# Editing a nanobody against a Streptomyces deaminase domain protein

The target is a CMP/dCMP-type deaminase domain-containing protein from Streptomyces longispororuber.

Target sequence: MTPVFCTRRRFLSVASSVASSAVAVPSATGSAPSDERPDGQWWTGPWPTGLRAAAVRAMPAAVAYARSGRWPFGAVLVAADSGEVVAGAANTVQDEDPTAHAEMNVLRSATARGLSMARHVVVSTAEPCPMCAGALLWAGVRAVVFGTSSARIAALGVPQIALPFETVARHSTLGPHPAVGGGVRTDLTDPLYRAMARRRRRGRAG

Starting nanobody, numbered sequentially along the chain: QVQLQESGGGLVQAGGSLRLSCAASGSLSSPPEMGWYRQAPGKQREFVAISENDEIFYAGSVKGRFTISRDNAKNTVYLQMNSLEPEDTAVYYCNVYYNDDNYWGQGTQVTVSA

Predicted structure:
Amino acid sequence: MTPVFCTRRRFLSVASSVASSAVAVPSATGSAPSDERPDGQWWTGPWPTGLRAAAVRAMPAAVAYARSGRWPFGAVLVAADSGEVVAGAANTVQDEDPTAHAEMNVLRSATARGLSMARHVVVSTAEPCPMCAGALLWAGVRAVVFGTSSARIAALGVPQIALPFETVARHSTLGPHPAVGGGVRTDLTDPLYRAMARRRRRGRAG
Amino acid sequence: QVQLQESGGGLVQAGGSLRLSCAASGSLSSPPEMGWYRQAPGKQREFVAISENDEIFYAGSVKGRFTISRDNAKNTVYLQMNSLEPEDTAVYYCNVYYNDDNYWGQGTQVTVSA
């Protein structure tokens, strides 16, 4: 494997004359998906018919996995062909290594079973952190769906690496980028993180 | 407040069957999410099965062998466990999720001998 050599060039600032005419910009109403995350679910990329609905239906299973451990993070794997949940895992960092996030555990389990990640959707109770985002991109998952955003969890007072999944994905030069869904079933996932935040506040006070 | 009472555990030979039940009592204004978890010695508690709004999900290790069902009139959830294996040996916990809180039973021991 040849090492990648990165050479940085500094731009020399060149003062240039400012154009003297103002041009009225037409009112364009089309916006790219906003960095603001509105209430409710949002989607990027193309989706096969019915697969978004299958991912939405799978969130309760991810939440069930999240309840297995002290850290309320769960993930499931949905087969793109059938829409069925075929694997799932909880966060196990308390019993295993500090990288044993739910997404990591799902990927390791699925790989051990010989499943093709390119034909599966990962549905997570929370936005994948940058570690898990990198792992999902290397695995070539068909799509990533999450409930509660990292920014929302951080705003509740739970420490996060709050770099959005899509920011990590945009820096990837790997194969096709996954489709993304966010804000999915936050009626089910937000309570997990509100409860976690309450427990942390009680622990700090004690 | 929700209270849970589990029953049906015991000792069984590999290949055998057991049926667990869990009755929820207390103020429940709508059918709660009800499910089963298990914990083997030295392991984290793991998901087994849930029933929510007519949706049923199983952990992959039990799918096809275990069946969850419920009786909403009695607020009772059941787990029919068939084709039991020694790896199914654990304390089985009932779980109810209601009003942003999880309620857990005291657990019932299931032991599967070779």
């Amino acid at each position: 494997m040849t090492p990648v050599f990165c050479t940085r060039r500094r731009f020399l600032s060149v003062a240039s004359s400012v154009a003297s005419s103002a041009v009225a910009v037409p009112s364009a109403t089309g916006s790219a998906p906003s960095d603001e995350r509105p209430d409710g679910q949002w989607w990027t990329g193309p989706w096969p018919t019915g697969l978004r609905a299958a991912a939405v239906r799978a969130m309760p299973a991810a939440v069930a996995y999240a309840r297995s451990g002290r850290w309320p993070f769960g993930a499931v794997l949905v087969a793109a062909d059938s829409g069925e949940v075929v694997a799932g895992a909880a966060n196990t960092v308390q019993d295993e290594d500090p990288t044993a996030h739910a997404e990591m555990n799902v990927l390791r389990s699925a790989t051990a079973r010989g499943l093709s990640m390119a034909r599966h959707v990962v549905v997570s109770t929370a936005e994948p952190c940058p570690m898990c985002a990198g792992a999902l991109l290397w695995a070539g998952v068909r799509a990533v769906v999450f409930g509660t955003s990292s920014a929302r969890i951080a705003a509740l007072g739970v420490p996060q690496i709050a770099l959005p999944f899509e920011t990590v994905a945009r820096h990837s030069t790997l194969g096709p980028h996954p489709a993304v869904g966010g804000g999915v079933r936050t009626d089910l996932t937000d309570p997990l993180y509100r409860a976690m935040a309450r427990r942390r506040r009680r622990g700090r006070a004690g | 407040q929700v209270q849970l009472q589990e029953s049906g555990g015991g000792l069984v030979q590999a290949g055998g069957s057991l049926r667990l039940s869990c009755a929820a009592s207390g103020s429940l204004s709508s059918p709660p999410e009800m499910g089963w978890y298990r914990q083997a010695p030295g392991k984290q508690r793991e998901f087994v099965a849930i029933s929510e709004n007519d949706e049923i999900f199983y952990a992959g290790s039990v799918k096809g062998r275990f069946t969850i069902s419920r009786d909403n009139a009695k607020n009772t959830v059941y787990l029919q466990m068939n084709s039991l294996e020694p790896e199914d040996t654990a304390v089985y916990y009932c779980n109810v999720y209601y009003n942003d809180d999880n309620y857990w039973g005291q657990g019932t021991q299931v032991t599967v001998s070779a």

Every structure and binding outcome here is a computer prediction, not a measurement.

## Design 1: P32K and E55N

Problem: The binder's P32, in CDR1, has no steady target contact, and E55, in CDR2, only grazes target R57. Determine whether predicted binding rises after P32K and E55N.

Solution: Yes, it rises, and this design becomes the parent sequence. K32 forms a salt bridge with target D187, though it also lies near the positive target R185. N55 still grazes target R57, and binder Y97 gains contact with target P191. The salt bridge may help, but neither edit is tested alone.

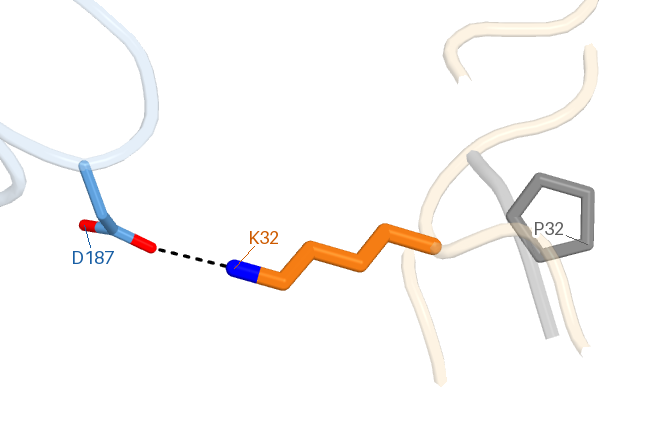
P32K near target D187, with the old binder laid onto the new pose, the old side chain gray, the new one orange and the target blue. These views use one predicted model apiece and draw its polar contacts as dashes; the discussion ignores those that don't recur across predictions.

## Design 2: F57G and Y97D

Problem: Binder F57, in CDR2, rests against target A58, P60, A61 and V85. Binder Y97, in CDR3, leans on target R67 and P191. What's the binding verdict on F57G with Y97D?

Solution: Unfavorable: predicted binding is far weaker, and the parent sequence stays. No reliable bound arrangement emerges. Glycine probably leaves a nonpolar patch uncovered, although the aspartate may share the blame.

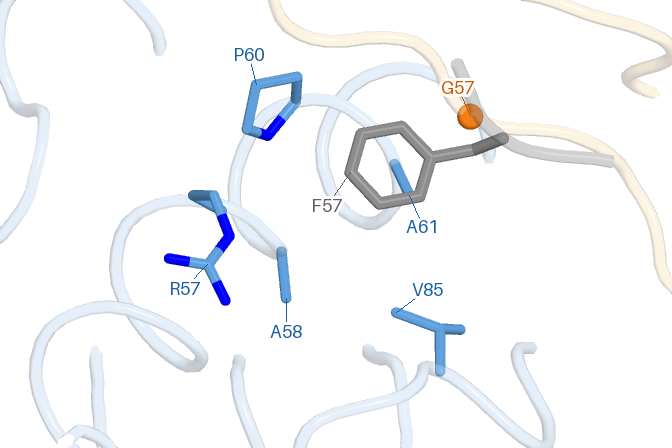
F57G beside target R57, A58, P60, A61 and V85.

## Design 3: I50H

Problem: Binder I50, in CDR2, sits against A64 on a target helix. What's the binding outcome of I50H?

Solution: No meaningful shift is predicted, so the parent sequence keeps I50. Histidine also touches A64, while binder F57 loses contact with target P60. The ring apparently covers the small alanine about as well as isoleucine does.

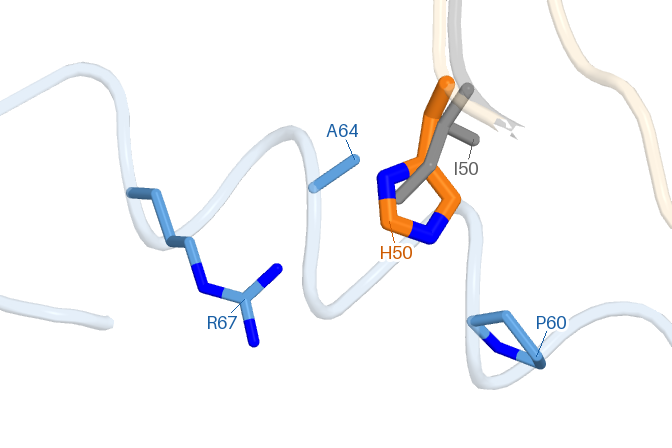
I50H beside target P60, A64 and R67.

## Design 4: Y97R and D100E

Problem: In the binder's CDR3, Y97 touches target R67 and P191, while D100 touches P191 and forms a salt bridge with target R194. What's the verdict on Y97R with D100E?

Solution: Favorable: modelled binding improves, and both edits join the parent sequence. E100 keeps the aspartate's contacts, while R97 sits near the similarly charged target R67. Binder K32 loses both its bridge to target D187 and its closeness to target R185, and binder D101 loses a bridge to target R198. The longer glutamate may reach R194 more comfortably, but the contacts do not clearly explain the gain.

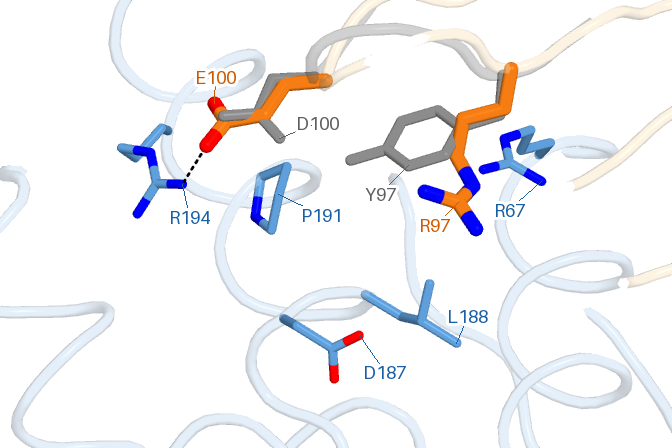
D100E and Y97R among target R67, D187, L188, P191 and R194.

## Design 5: E52Q and E100Y

Problem: Binder E52, in CDR2, touches target P60 and pairs with target R185. Binder E100 touches target P191 and pairs with target R194. Do E52Q and E100Y together tend to improve or spoil binding?

Solution: They are predicted to spoil it badly, and neither is kept. The binder cannot be placed with confidence. Each edit removes a negative charge facing an arginine, so the lost salt bridges are a plausible cause.

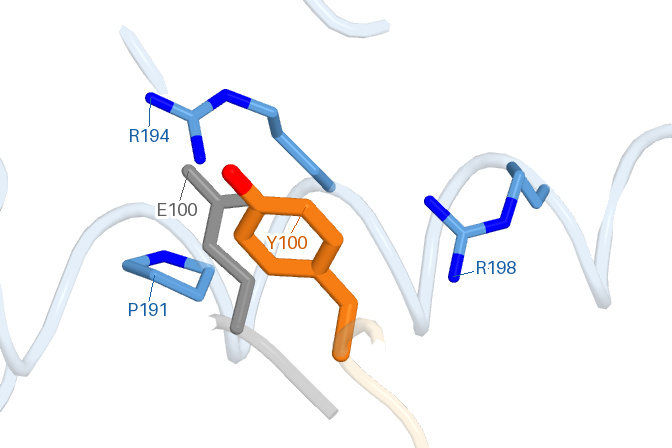
E100Y near target P191, R194 and R198.

## Design 6: I50V and F57L

Problem: Binder I50 now touches target P60 and A64, and binder F57 covers target A58, P60, A61 and V85. Determine whether predicted binding rises after I50V and F57L.

Solution: No, it falls steeply, and the parent sequence stands. No dependable complex is obtained. Both replacements are nonpolar but smaller, which suggests that this alanine-rich surface needs bulk or a particular shape as well as hydrophobicity.

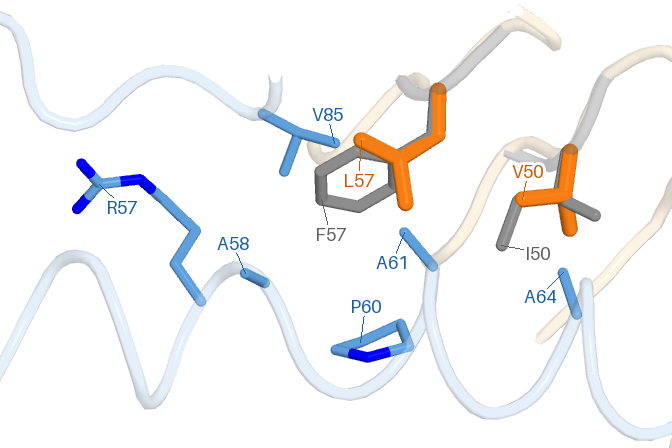
F57L and I50V, laid onto the earlier design's pose, near target A58, P60, A61, A64 and V85.

## Design 7: I56L and E100D

Problem: Binder I56, in CDR2, makes no lasting target contact, while E100 engages target P191 and R194. What's the binding verdict on I56L with E100D?

Solution: Unfavorable: computed binding is weaker, so both edits are dropped. D100 retains the P191 contact and the R194 bridge. Binder D101 regains its bridge to target R198, but binder F57 loses target V85. A preference for glutamate would fit Design 4, although I56L could instead be disturbing its neighbor F57.

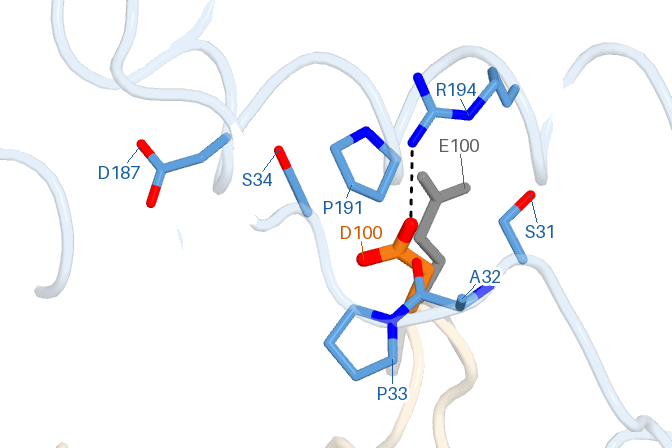
E100D near target D187, P191 and R194, with the old binder laid onto the new pose.

## Design 8: I50K and F57H

Problem: Binder I50 and F57 together cover target A58, P60, A61, A64 and V85. What's the binding outcome of I50K with F57H?

Solution: A large predicted reduction, leaving the parent sequence as it is. The binder's placement is too uncertain to assign contacts. A charged lysine and a more polar ring probably suit this nonpolar surface poorly, though their effects cannot be separated.

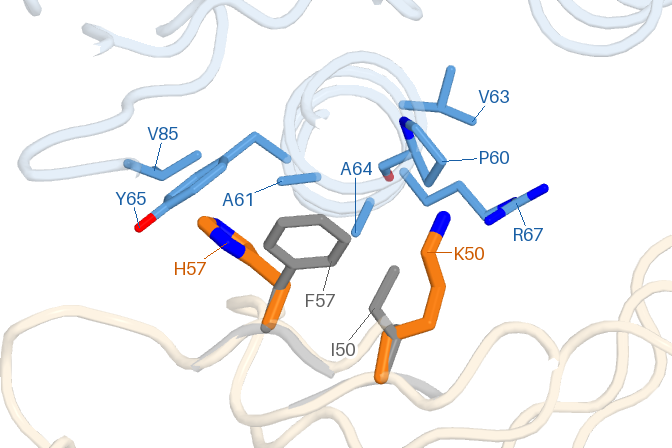
F57H and I50K, laid onto the earlier design's pose, near target P60, A61, A64, R67 and V85.

## Design 9: N55Q and E100M

Problem: Binder N55 just brushes target R57, while binder E100 lies against target P191 and pairs with target R194. What's the verdict on N55Q with E100M?

Solution: Unfavorable, with far weaker binding expected, and neither edit is kept. No trustworthy pose results. Methionine offers length without charge, so losing the R194 bridge seems the likelier cause, although N55Q may contribute.

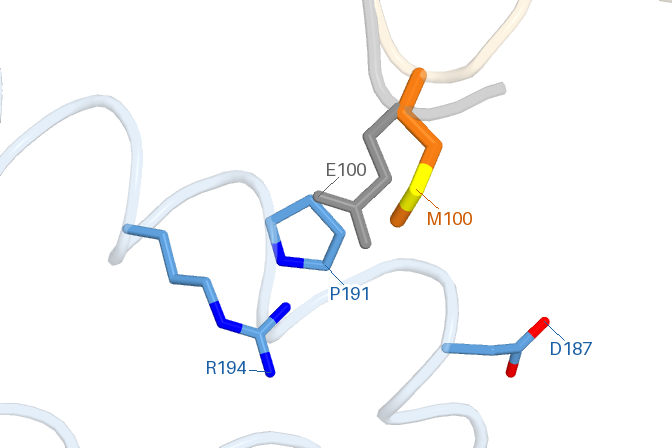
E100M near target D187, P191 and R194.

## Design 10: F57N

Problem: The ring of binder F57 lies across target A58, P60, A61 and V85. Does F57N tend to improve or spoil binding?

Solution: It tends to spoil predicted binding, so F57 stays. Binder N57 touches target A61 and, like binder N55, hydrogen-bonds to the backbone of target R57. Elsewhere in the binder, F47 gains target A61, E52 approaches the similarly charged target D187, Q44 loses target G69, and I50 loses target A64. This single edit suggests that new hydrogen bonds do not make up for the ring's broad nonpolar contact.

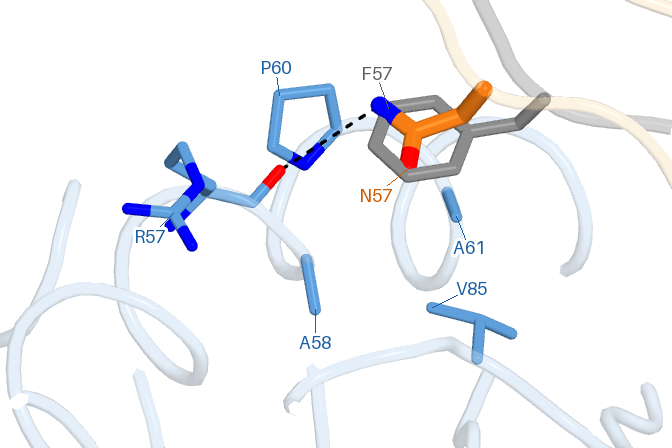
F57N beside target R57, A58, P60, A61 and V85.

## Design 11: R97V

Problem: Binder R97 holds its positive charge close to target R67. Determine whether predicted binding rises after R97V.

Solution: No, it stays about flat, and the parent sequence keeps R97. Valine scarcely reaches R67. The arginine apparently brings little net cost or benefit, which hints that D100E matters more in Design 4.

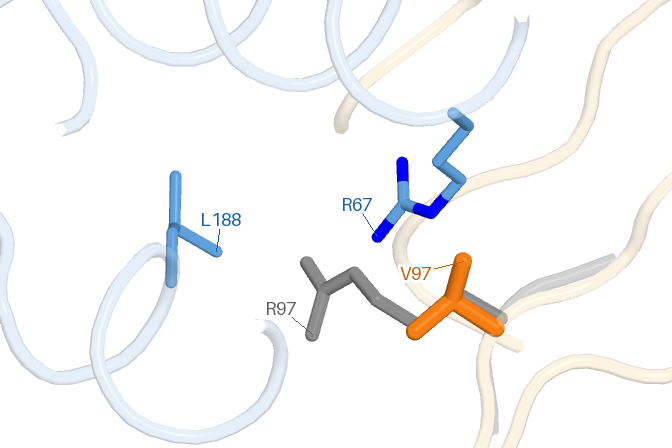
R97V near target R67 and L188.

## Design 12: E100L and N102F

Problem: In the binder's CDR3, E100 engages target P191 and R194, while N102 rests on target R67 and hydrogen-bonds to it. What's the binding verdict on E100L with N102F?

Solution: Unfavorable: modelled binding is far weaker, and both edits are discarded. L100 still touches P191 and F102 still touches R67, but the salt bridge and hydrogen bond disappear. Binder Y37 and N95 gain hydrogen bonds to R67, and binder R97 is no longer close to it. Nonpolar contact seems a poor substitute for the polar pairing at one or both edited sites.

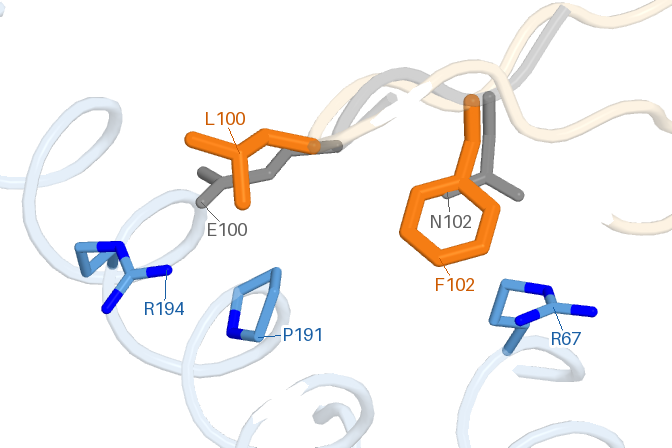
E100L and N102F near target R67, P191 and R194.

## Design 13: N95G

Problem: Binder N95, at the base of CDR3, makes only glancing contact with target R67. What's the binding outcome of N95G?

Solution: A large reduction is predicted, so N95 remains. G95 has no persistent target contact, but so small a loss does not explain the result. Glycine may loosen the base of the loop that presents E100 and N102.

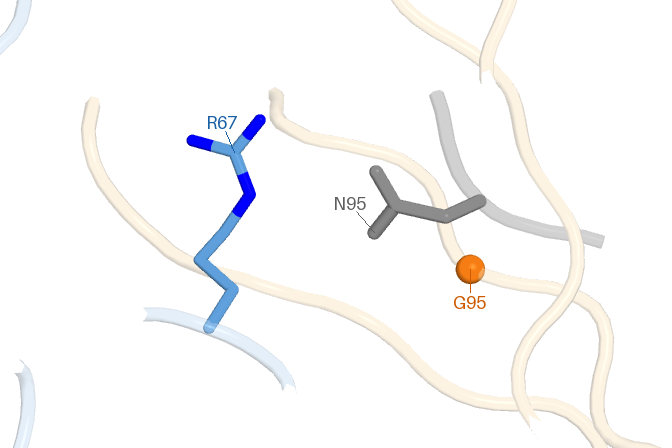
N95G near target R67.

## Design 14: E52T and N55D

Problem: Binder E52 touches target P60 and forms a salt bridge with target R185, while binder N55 skims target R57. What's the verdict on E52T with N55D?

Solution: Favorable: predicted binding improves, and both edits enter the parent sequence. T52 only grazes P60 and lacks the bridge, while D55 still skims R57. Binder I50 loses target P60, and binder F57 loses target A58. These contacts do not explain the gain. D55 might be attracted to target R57, but no salt bridge appears, and Design 1 improves while removing an acid here.

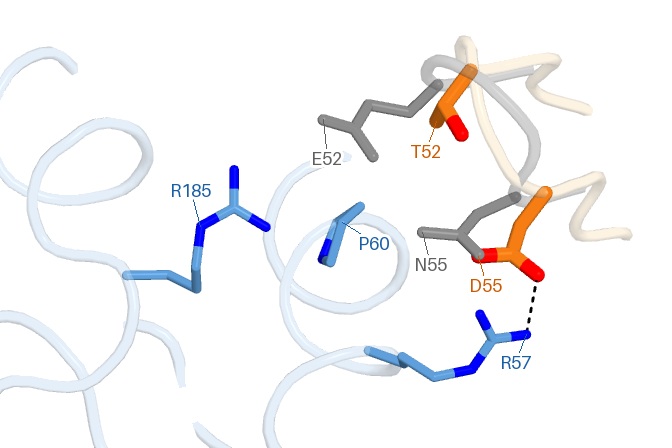
E52T and N55D near target R57, P60 and R185.

## Design 15: N99G

Problem: Binder N99, in CDR3, has no stable contact with the target. Does N99G tend to improve or spoil binding?

Solution: It tends to improve computed binding, and the edit is kept. G99 makes no steady contact either. Binder Q44 stops packing against target D95, and binder R45 loses a backbone hydrogen bond with target S68. The contacts offer no explanation, though glycine may let the loop turn more easily beside E100.

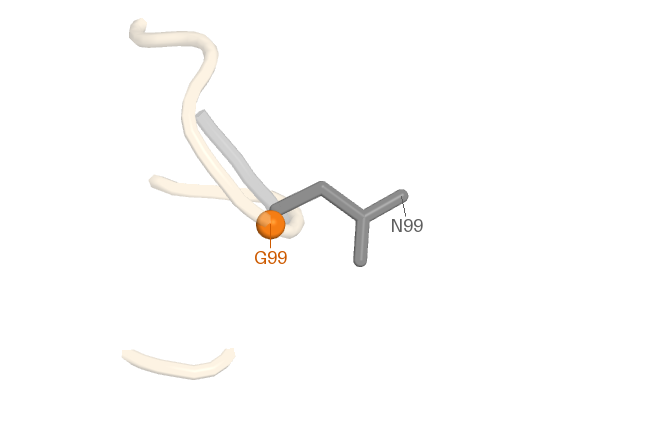
N99G, with no target residue close enough to be drawn.

## The resulting nanobody

Design 15 is the best overall, carrying P32K, E52T, E55D, Y97R, N99G and D100E relative to the start. Its predicted binding is far better than the starting nanobody's, and its interface is modelled with confidence.

Final sequence: QVQLQESGGGLVQAGGSLRLSCAASGSLSSPKEMGWYRQAPGKQREFVAISTNDDIFYAGSVKGRFTISRDNAKNTVYLQMNSLEPEDTAVYYCNVRYGEDNYWGQGTQVTVSA

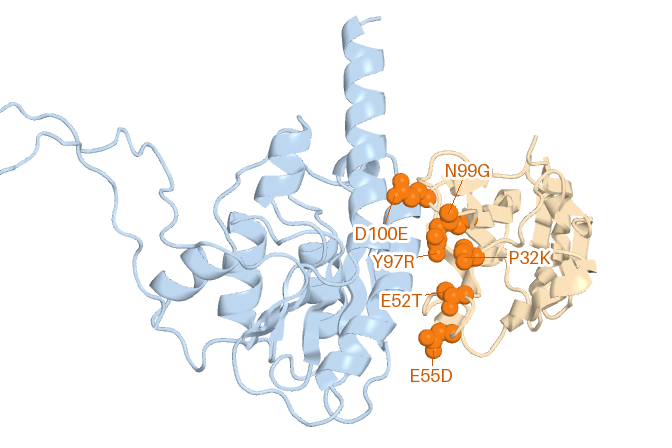
The whole final complex, with the target pale blue, the binder pale orange and side chains that differ from the start as orange spheres.

## What this target wants from a binder

The predictions favor a large nonpolar ring at binder position 57, over target A61 and V85, and an acid at position 100, probably best as glutamate, against target P191 and R194. Position 50 accepts isoleucine or histidine on target A64.

Target R67 is held by a salt bridge from binder E33, a hydrogen bond from N102 and packing from W104. The binder's framework residues Y37, Q44, R45 and F47 add packing and hydrogen bonds around target A64 to G69. Of these binder residues only N102 is edited, and never alone, so their importance is inferred from contacts.

Away from the main contacts, the predictions favor asparagine at binder position 95, glycine at 99, and T52 together with D55, while position 97 tolerates arginine or valine. They disfavor glycine at 95 and every design that shrinks F57 or removes the charge at 100, although most of those designs also carry a second edit.